# A minibinder against a Microbacteriaceae UspA family protein

The starting design was a 64-residue minibinder against a nucleotide-binding universal stress protein (UspA family) from Microbacteriaceae.

Starting design: MNENFEKALEEFEQDPDADFILIFPPDYTDKEEEEFFKEILPILSEILKKRGRNPGIKFIYIER

Target: MNPDPDPTRVLVGVDGSASSVEALRYADGVSKALGRPLEVITTWVSPMSGGYYSRGEWPPEDDAQAAQRDAIATVFGDTPPPRLSARVVPGPAASTLIEESKTAGMLVLGSRGHGGFAGMMLGSVSSACAHHAHCPVLIVRGPAPDGAAASISAQQDAG

The binder's first strand paired with the target strand through V137 and I139. Its first helix lay against target L122, A130 and H131, while its second covered target Y26, V30, A33 and L34.

All structures and binding effects here were computed, not measured in a laboratory. Each design was compared with its parent, the best design up to that point. Substitutions always refer to the binder and came in groups, so individual effects are inferred.

## Design 1

Changing L to A at position 9, F to E at 12, F to A at 20 and F to Y at 36 was predicted to weaken binding greatly. In the first helix, A9 lost target L122 and E12 lost target R141. On the strand, A20 only grazed the target, although Y36 kept its packing and added a hydrogen bond. Removing several large hydrophobic side chains together may have been too costly.

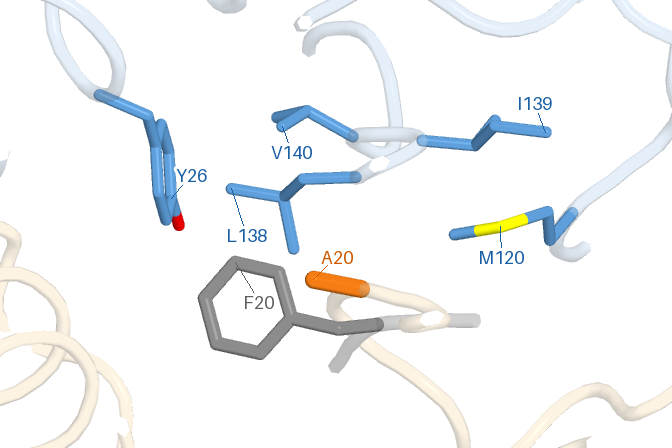
F to A at position 20 with target Y26, L138 and V140; old side chains are gray, new ones orange and target residues blue. Throughout, dashed lines are the polar contacts of just the one model drawn; some don't hold up in repeat predictions, and the text doesn't count them.

## Design 2

With I to V at position 21, P to E at 25, I to V at 43 and R to K at 64, the design came out behind in the prediction. V21 preserved the strand pairing, but E25 lost target P136 and the shorter V43 no longer reached target L34. K64 gave up a hydrogen bond to target H131, plausibly because lysine offers fewer donors than arginine.

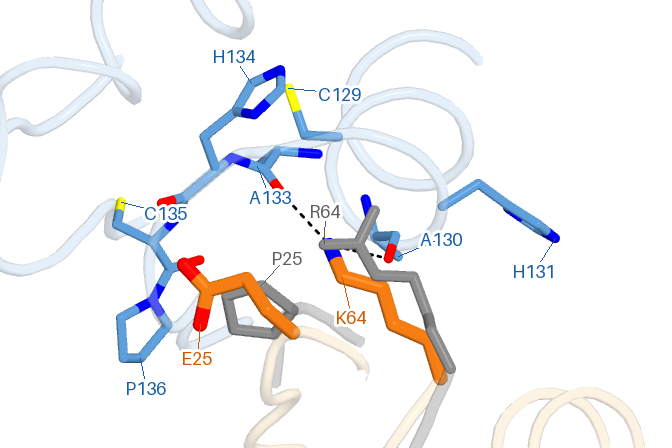
R to K at position 64 and P to E at 25, with target A130, H131 and H134 to P136.

## Design 3

The substitutions F to L at position 12, F to G at 36, R to Q at 51 and R to Q at 64 were predicted to weaken binding. L12 still hydrogen-bonded to target R141 through its backbone, but the other new residues made no lasting contact, and the binder shifted. The losses included packing on target M106 and P136 from position 36 and the salt bridge to target E22 from position 51.

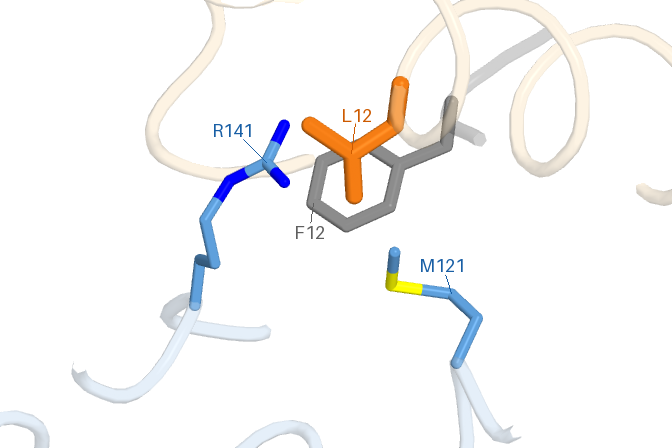
F to L at position 12, with target M121 and R141.

## Design 4

A design carrying A to L at position 18, Y to F at 28, I to E at 43 and L to A at 44 was predicted to bind more weakly. L18 and F28 kept the old contacts. In the second helix, E43 lost target V30 and L34, and A44 fell short of target L138. A carboxylate and a methyl group probably covered this nonpolar surface poorly.

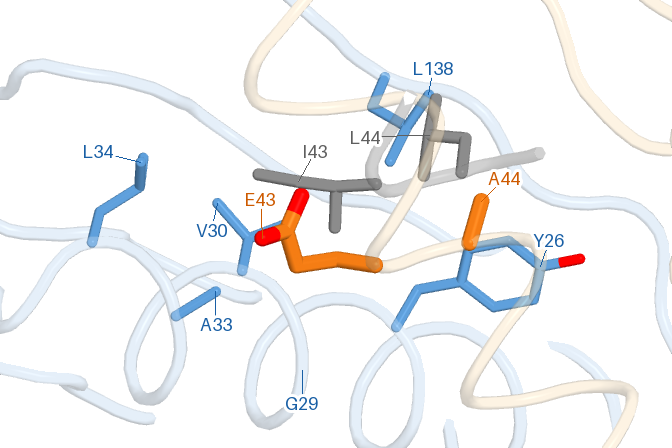
I to E at position 43 and L to A at 44, with target V30, A33, L34 and L138.

## Design 5

Weaker binding was predicted for F to N at position 12, A to F at 18, F to A at 36 and L to V at 44. Neither N12 nor A36 held on to the target, and V44 touched target Y26 instead of L138. F18 packed on target R141 but lost the backbone hydrogen bond there. The added ring apparently did not make up for those removed.

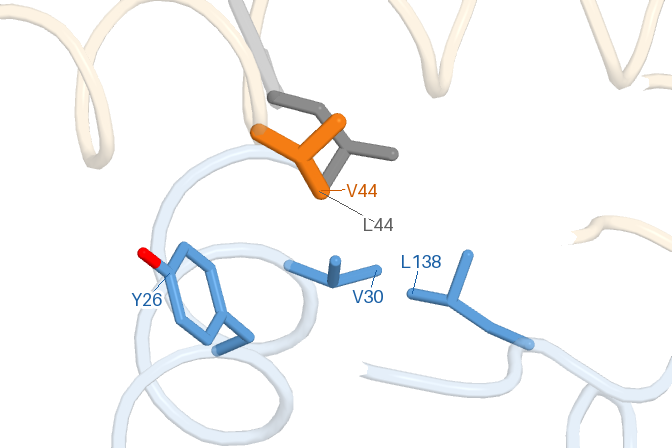
L to V at position 44, with target Y26, V30 and L138.

## Design 6

Combining F to Y at position 12, A to Q at 18, F to P at 20 and L to A at 22 put the design behind in the prediction. Y12 gained packing on target L122 and I139, and Q18 and P20 retained the old contacts. However, A22 scarcely reached target L138, and binder D19 lost its backbone pairing with target R141. Proline, which lacks an amide hydrogen, may have disturbed the start of the strand.

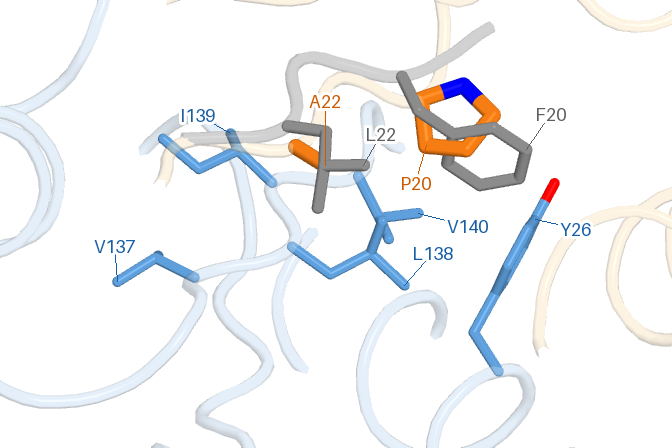
F to P at position 20 and L to A at 22, with target Y26, L138 and V140.

## Design 7

The set D to S at position 15, P to K at 16, P to A at 25 and R to G at 51 was predicted to bind much more weakly. S15 kept the hydrogen bond to target R141, but A25 lost target P136, G51 lost the salt bridge to target E22, and the binder moved. Replacing loop prolines and putting glycine in a helix may also have loosened the fold.

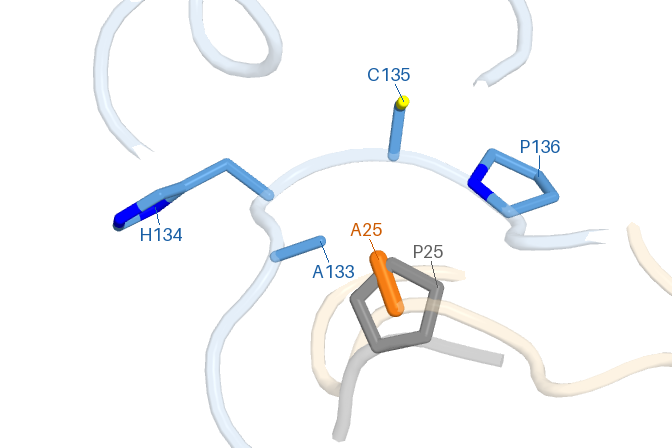
P to A at position 25, with target H134, C135 and P136.

## Design 8

Substituting E to V at position 13, D to H at 15, I to Y at 21 and I to Q at 47 was predicted to weaken binding. V13 gained packing on target L122 and Y21 maintained the strand pairing, while H15 lost the hydrogen bond to target R141. Q47 still lay on target Y26 and G29, where a polar amide may fit less well than isoleucine.

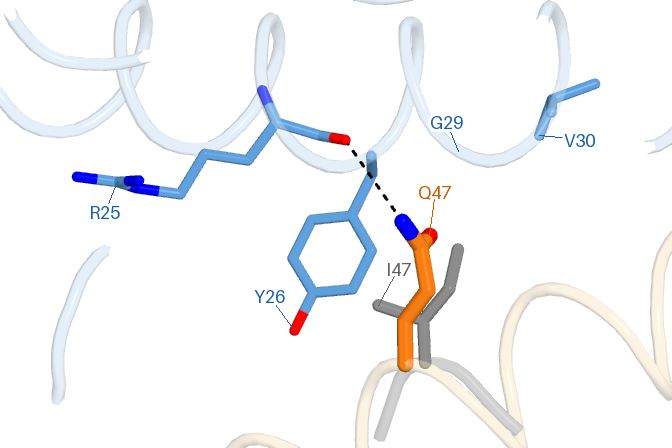
I to Q at position 47, with target Y26 and G29.

## Design 9

The prediction placed F to W at position 12, I to S at 23, I to M at 43 and R to L at 64 behind the parent. W12 and S23 added hydrogen bonds, but the small serine lost packing on target V137 and I139, and M43 lost target V30. L64 could not reproduce arginine's side-chain bonds to the target backbone. The new polar contacts seemingly did not cover these losses.

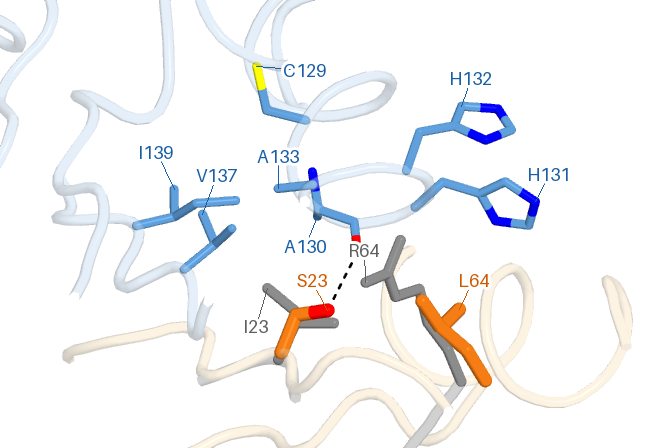
I to S at position 23 and R to L at 64, with target A130, H131, V137 and I139.

## Design 10

With P to V at position 16, D to L at 19, F to Y at 20 and R to A at 64, binding was predicted to weaken. The first three positions kept their contacts, whereas A64 lost its hold on the target stretch from A130 to A133. That was the clearest loss, though binder I23 also slipped off target V137 and I139.

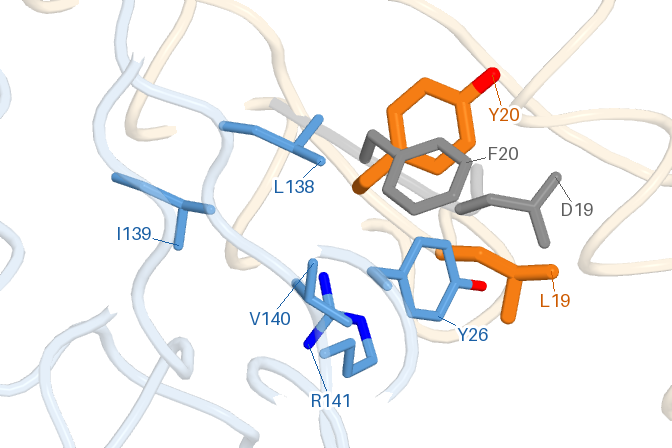
F to Y at position 20 and D to L at 19, with target Y26, L138, V140 and R141.

## Design 11

Changing L to I at position 9, A to I at 18, I to L at 21 and E to R at 39 was predicted to strengthen binding, and this design became the parent. L21 added packing on target I139 to its backbone pairing, and I18 kept its bond to target R141. Binder F12 gained target L122 and I139, while binder I23 lost some packing. I9 only brushed the target, and R39 traded a salt bridge with target R36 for a nearby like charge, so the contacts explained the gain only partly.

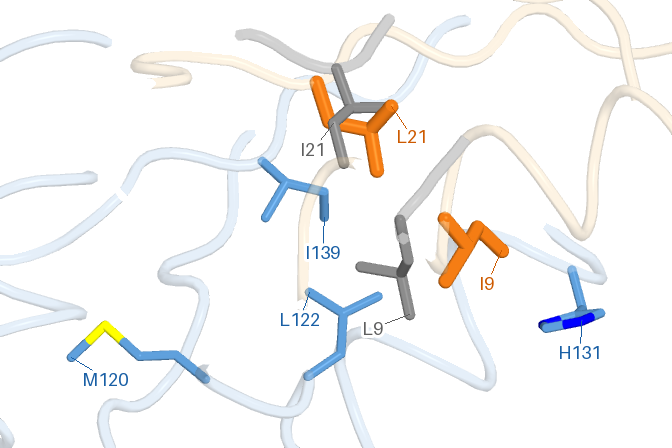
I to L at position 21 and L to I at 9, with target L122, H131 and I139.

## Design 12

A design with F to I at position 20, L to E at 21, L to K at 44 and I to N at 47 came out far behind in the prediction. It could not be placed reliably on the target, leaving no new contacts to interpret. The parent's residues had packed on target Y26, L138 and I139, so charged and polar replacements probably suited that surface badly.

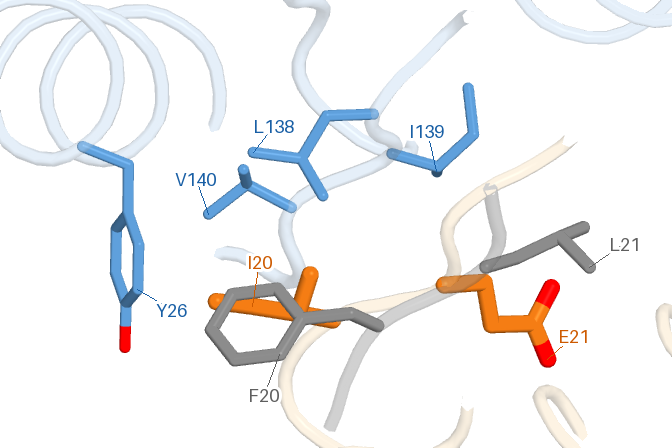
F to I at position 20 and L to E at 21, with target Y26 and L138 to V140.

## Design 13

The substitutions R to Y at position 39, L to V at 44, R to D at 51 and I to N at 57 were predicted to weaken binding. Y39 removed the like charge near target R36, but neither it nor N57 made steady contact. V44 again missed target L138, and D51 replaced the salt bridge to target E22 with a probable repulsion.

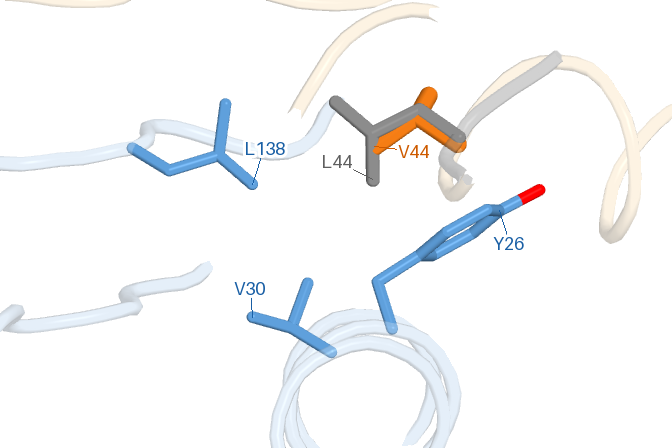
L to V at position 44, with target Y26, V30 and L138.

## Design 14

With P to E at position 16, D to A at 19, F to A at 20 and L to A at 48, the design was predicted to bind more tightly and became the parent. E16 lost a hydrogen bond to target R141, while A19 kept its backbone pairing. A20 still packed on target L138 and V140, but both it and A48 largely gave up target Y26.

The binder shifted, and its R53 and F59 engaged the target's C-terminal tail, with F59 also on target Y26. The smaller side chains may have made room for this arrangement. Alanine at position 20 had also appeared in design 1, so its effect evidently had to be judged alongside the accompanying substitutions.

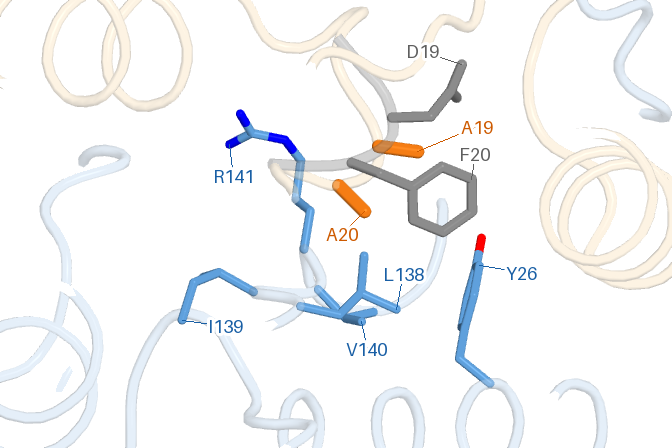
F to A at position 20 and D to A at 19, with target Y26, L138, V140 and R141.

## Design 15

Much weaker binding was predicted for E to S at position 11, I to L at 23, L to Y at 44 and R to H at 53. S11 removed a like charge near target D157, and L23 kept its contacts. Y44 lost target L138, as did binder A20. H53 hydrogen-bonded to target Y26 but lost the bonds to target R141, G142 and A150, suggesting that arginine's reach mattered in this loop.

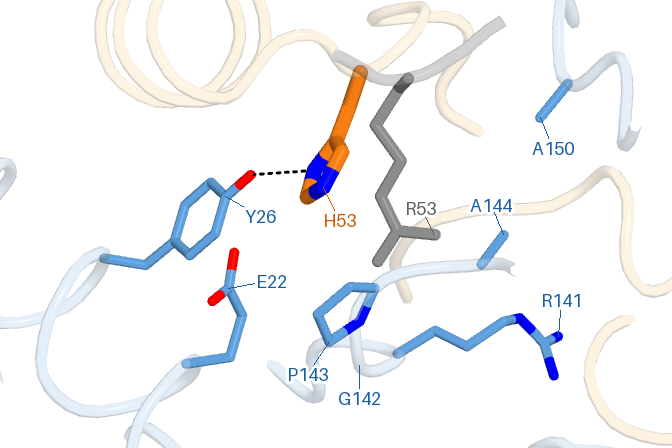
R to H at position 53, with target Y26, R141, G142 and A150.

## Design 16

Combining E to N at position 11, E to T at 13, E to D at 16 and F to M at 59 left the design behind in the prediction. N11 removed the like charge and D16 formed a salt bridge with target R141. However, T13 lost the hydrogen bond to target L122, M59 lost target Y26 and I152, and the binder shifted. Those losses may have outweighed the better charge pairing.

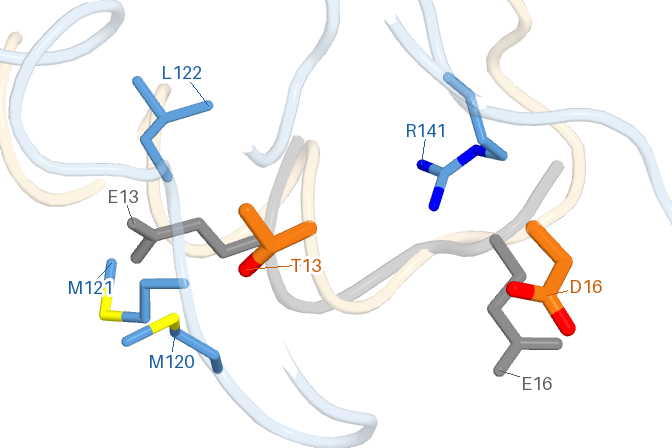
E to T at position 13 and E to D at 16, with target M121, L122 and R141.

## The best design and what the predictions favored

Design 14, which also carried the substitutions from design 11, was the best overall and was predicted to bind far more tightly than the starting design.

Final design: MNENFEKAIEEFEQDEDIAALLIFPPDYTDKEEEEFFKRILPILSEIAKKRGRNPGIKFIYIER

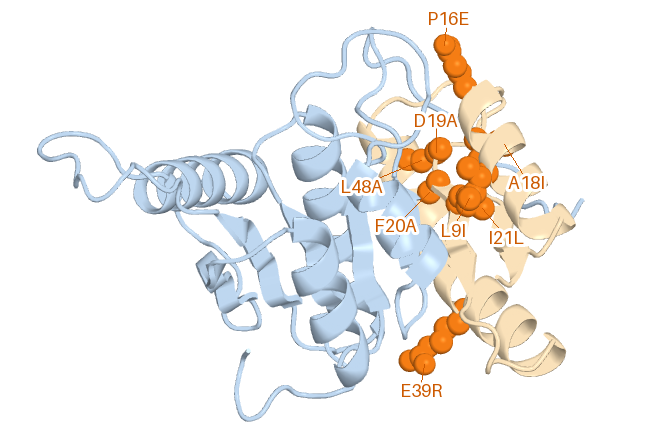
The final complex, with the target pale blue, the binder pale orange and side chains that differ from the start as orange spheres.

The predictions favored a binder strand paired with target V137 and I139, preceded by a loop bonded to target R141. Backbone atoms did much of this work, and positions 18 to 20 accepted different side chains, including alanine at 19 and 20.

Hydrophobic binder residues carried the surrounding interface. F12 and L21 sat near target I139, I23 on target A130, and P25 and F36 around target P136 and M106. I43, L44 and I47 covered the target helix, with L44 also reaching target L138, and F59 joined target Y26 to the tail. Arginine was favored at binder position 51, opposite target E22, and at 53 and 64, where it bonded to the target backbone.

The predictions argued against charged or polar residues on the second helix's packing face, against shrinking or enlarging binder L44, and against removing those arginines or the rings at binder positions 12, 36 and 59. An added hydrogen bond or salt bridge was generally not enough when packing was lost with it.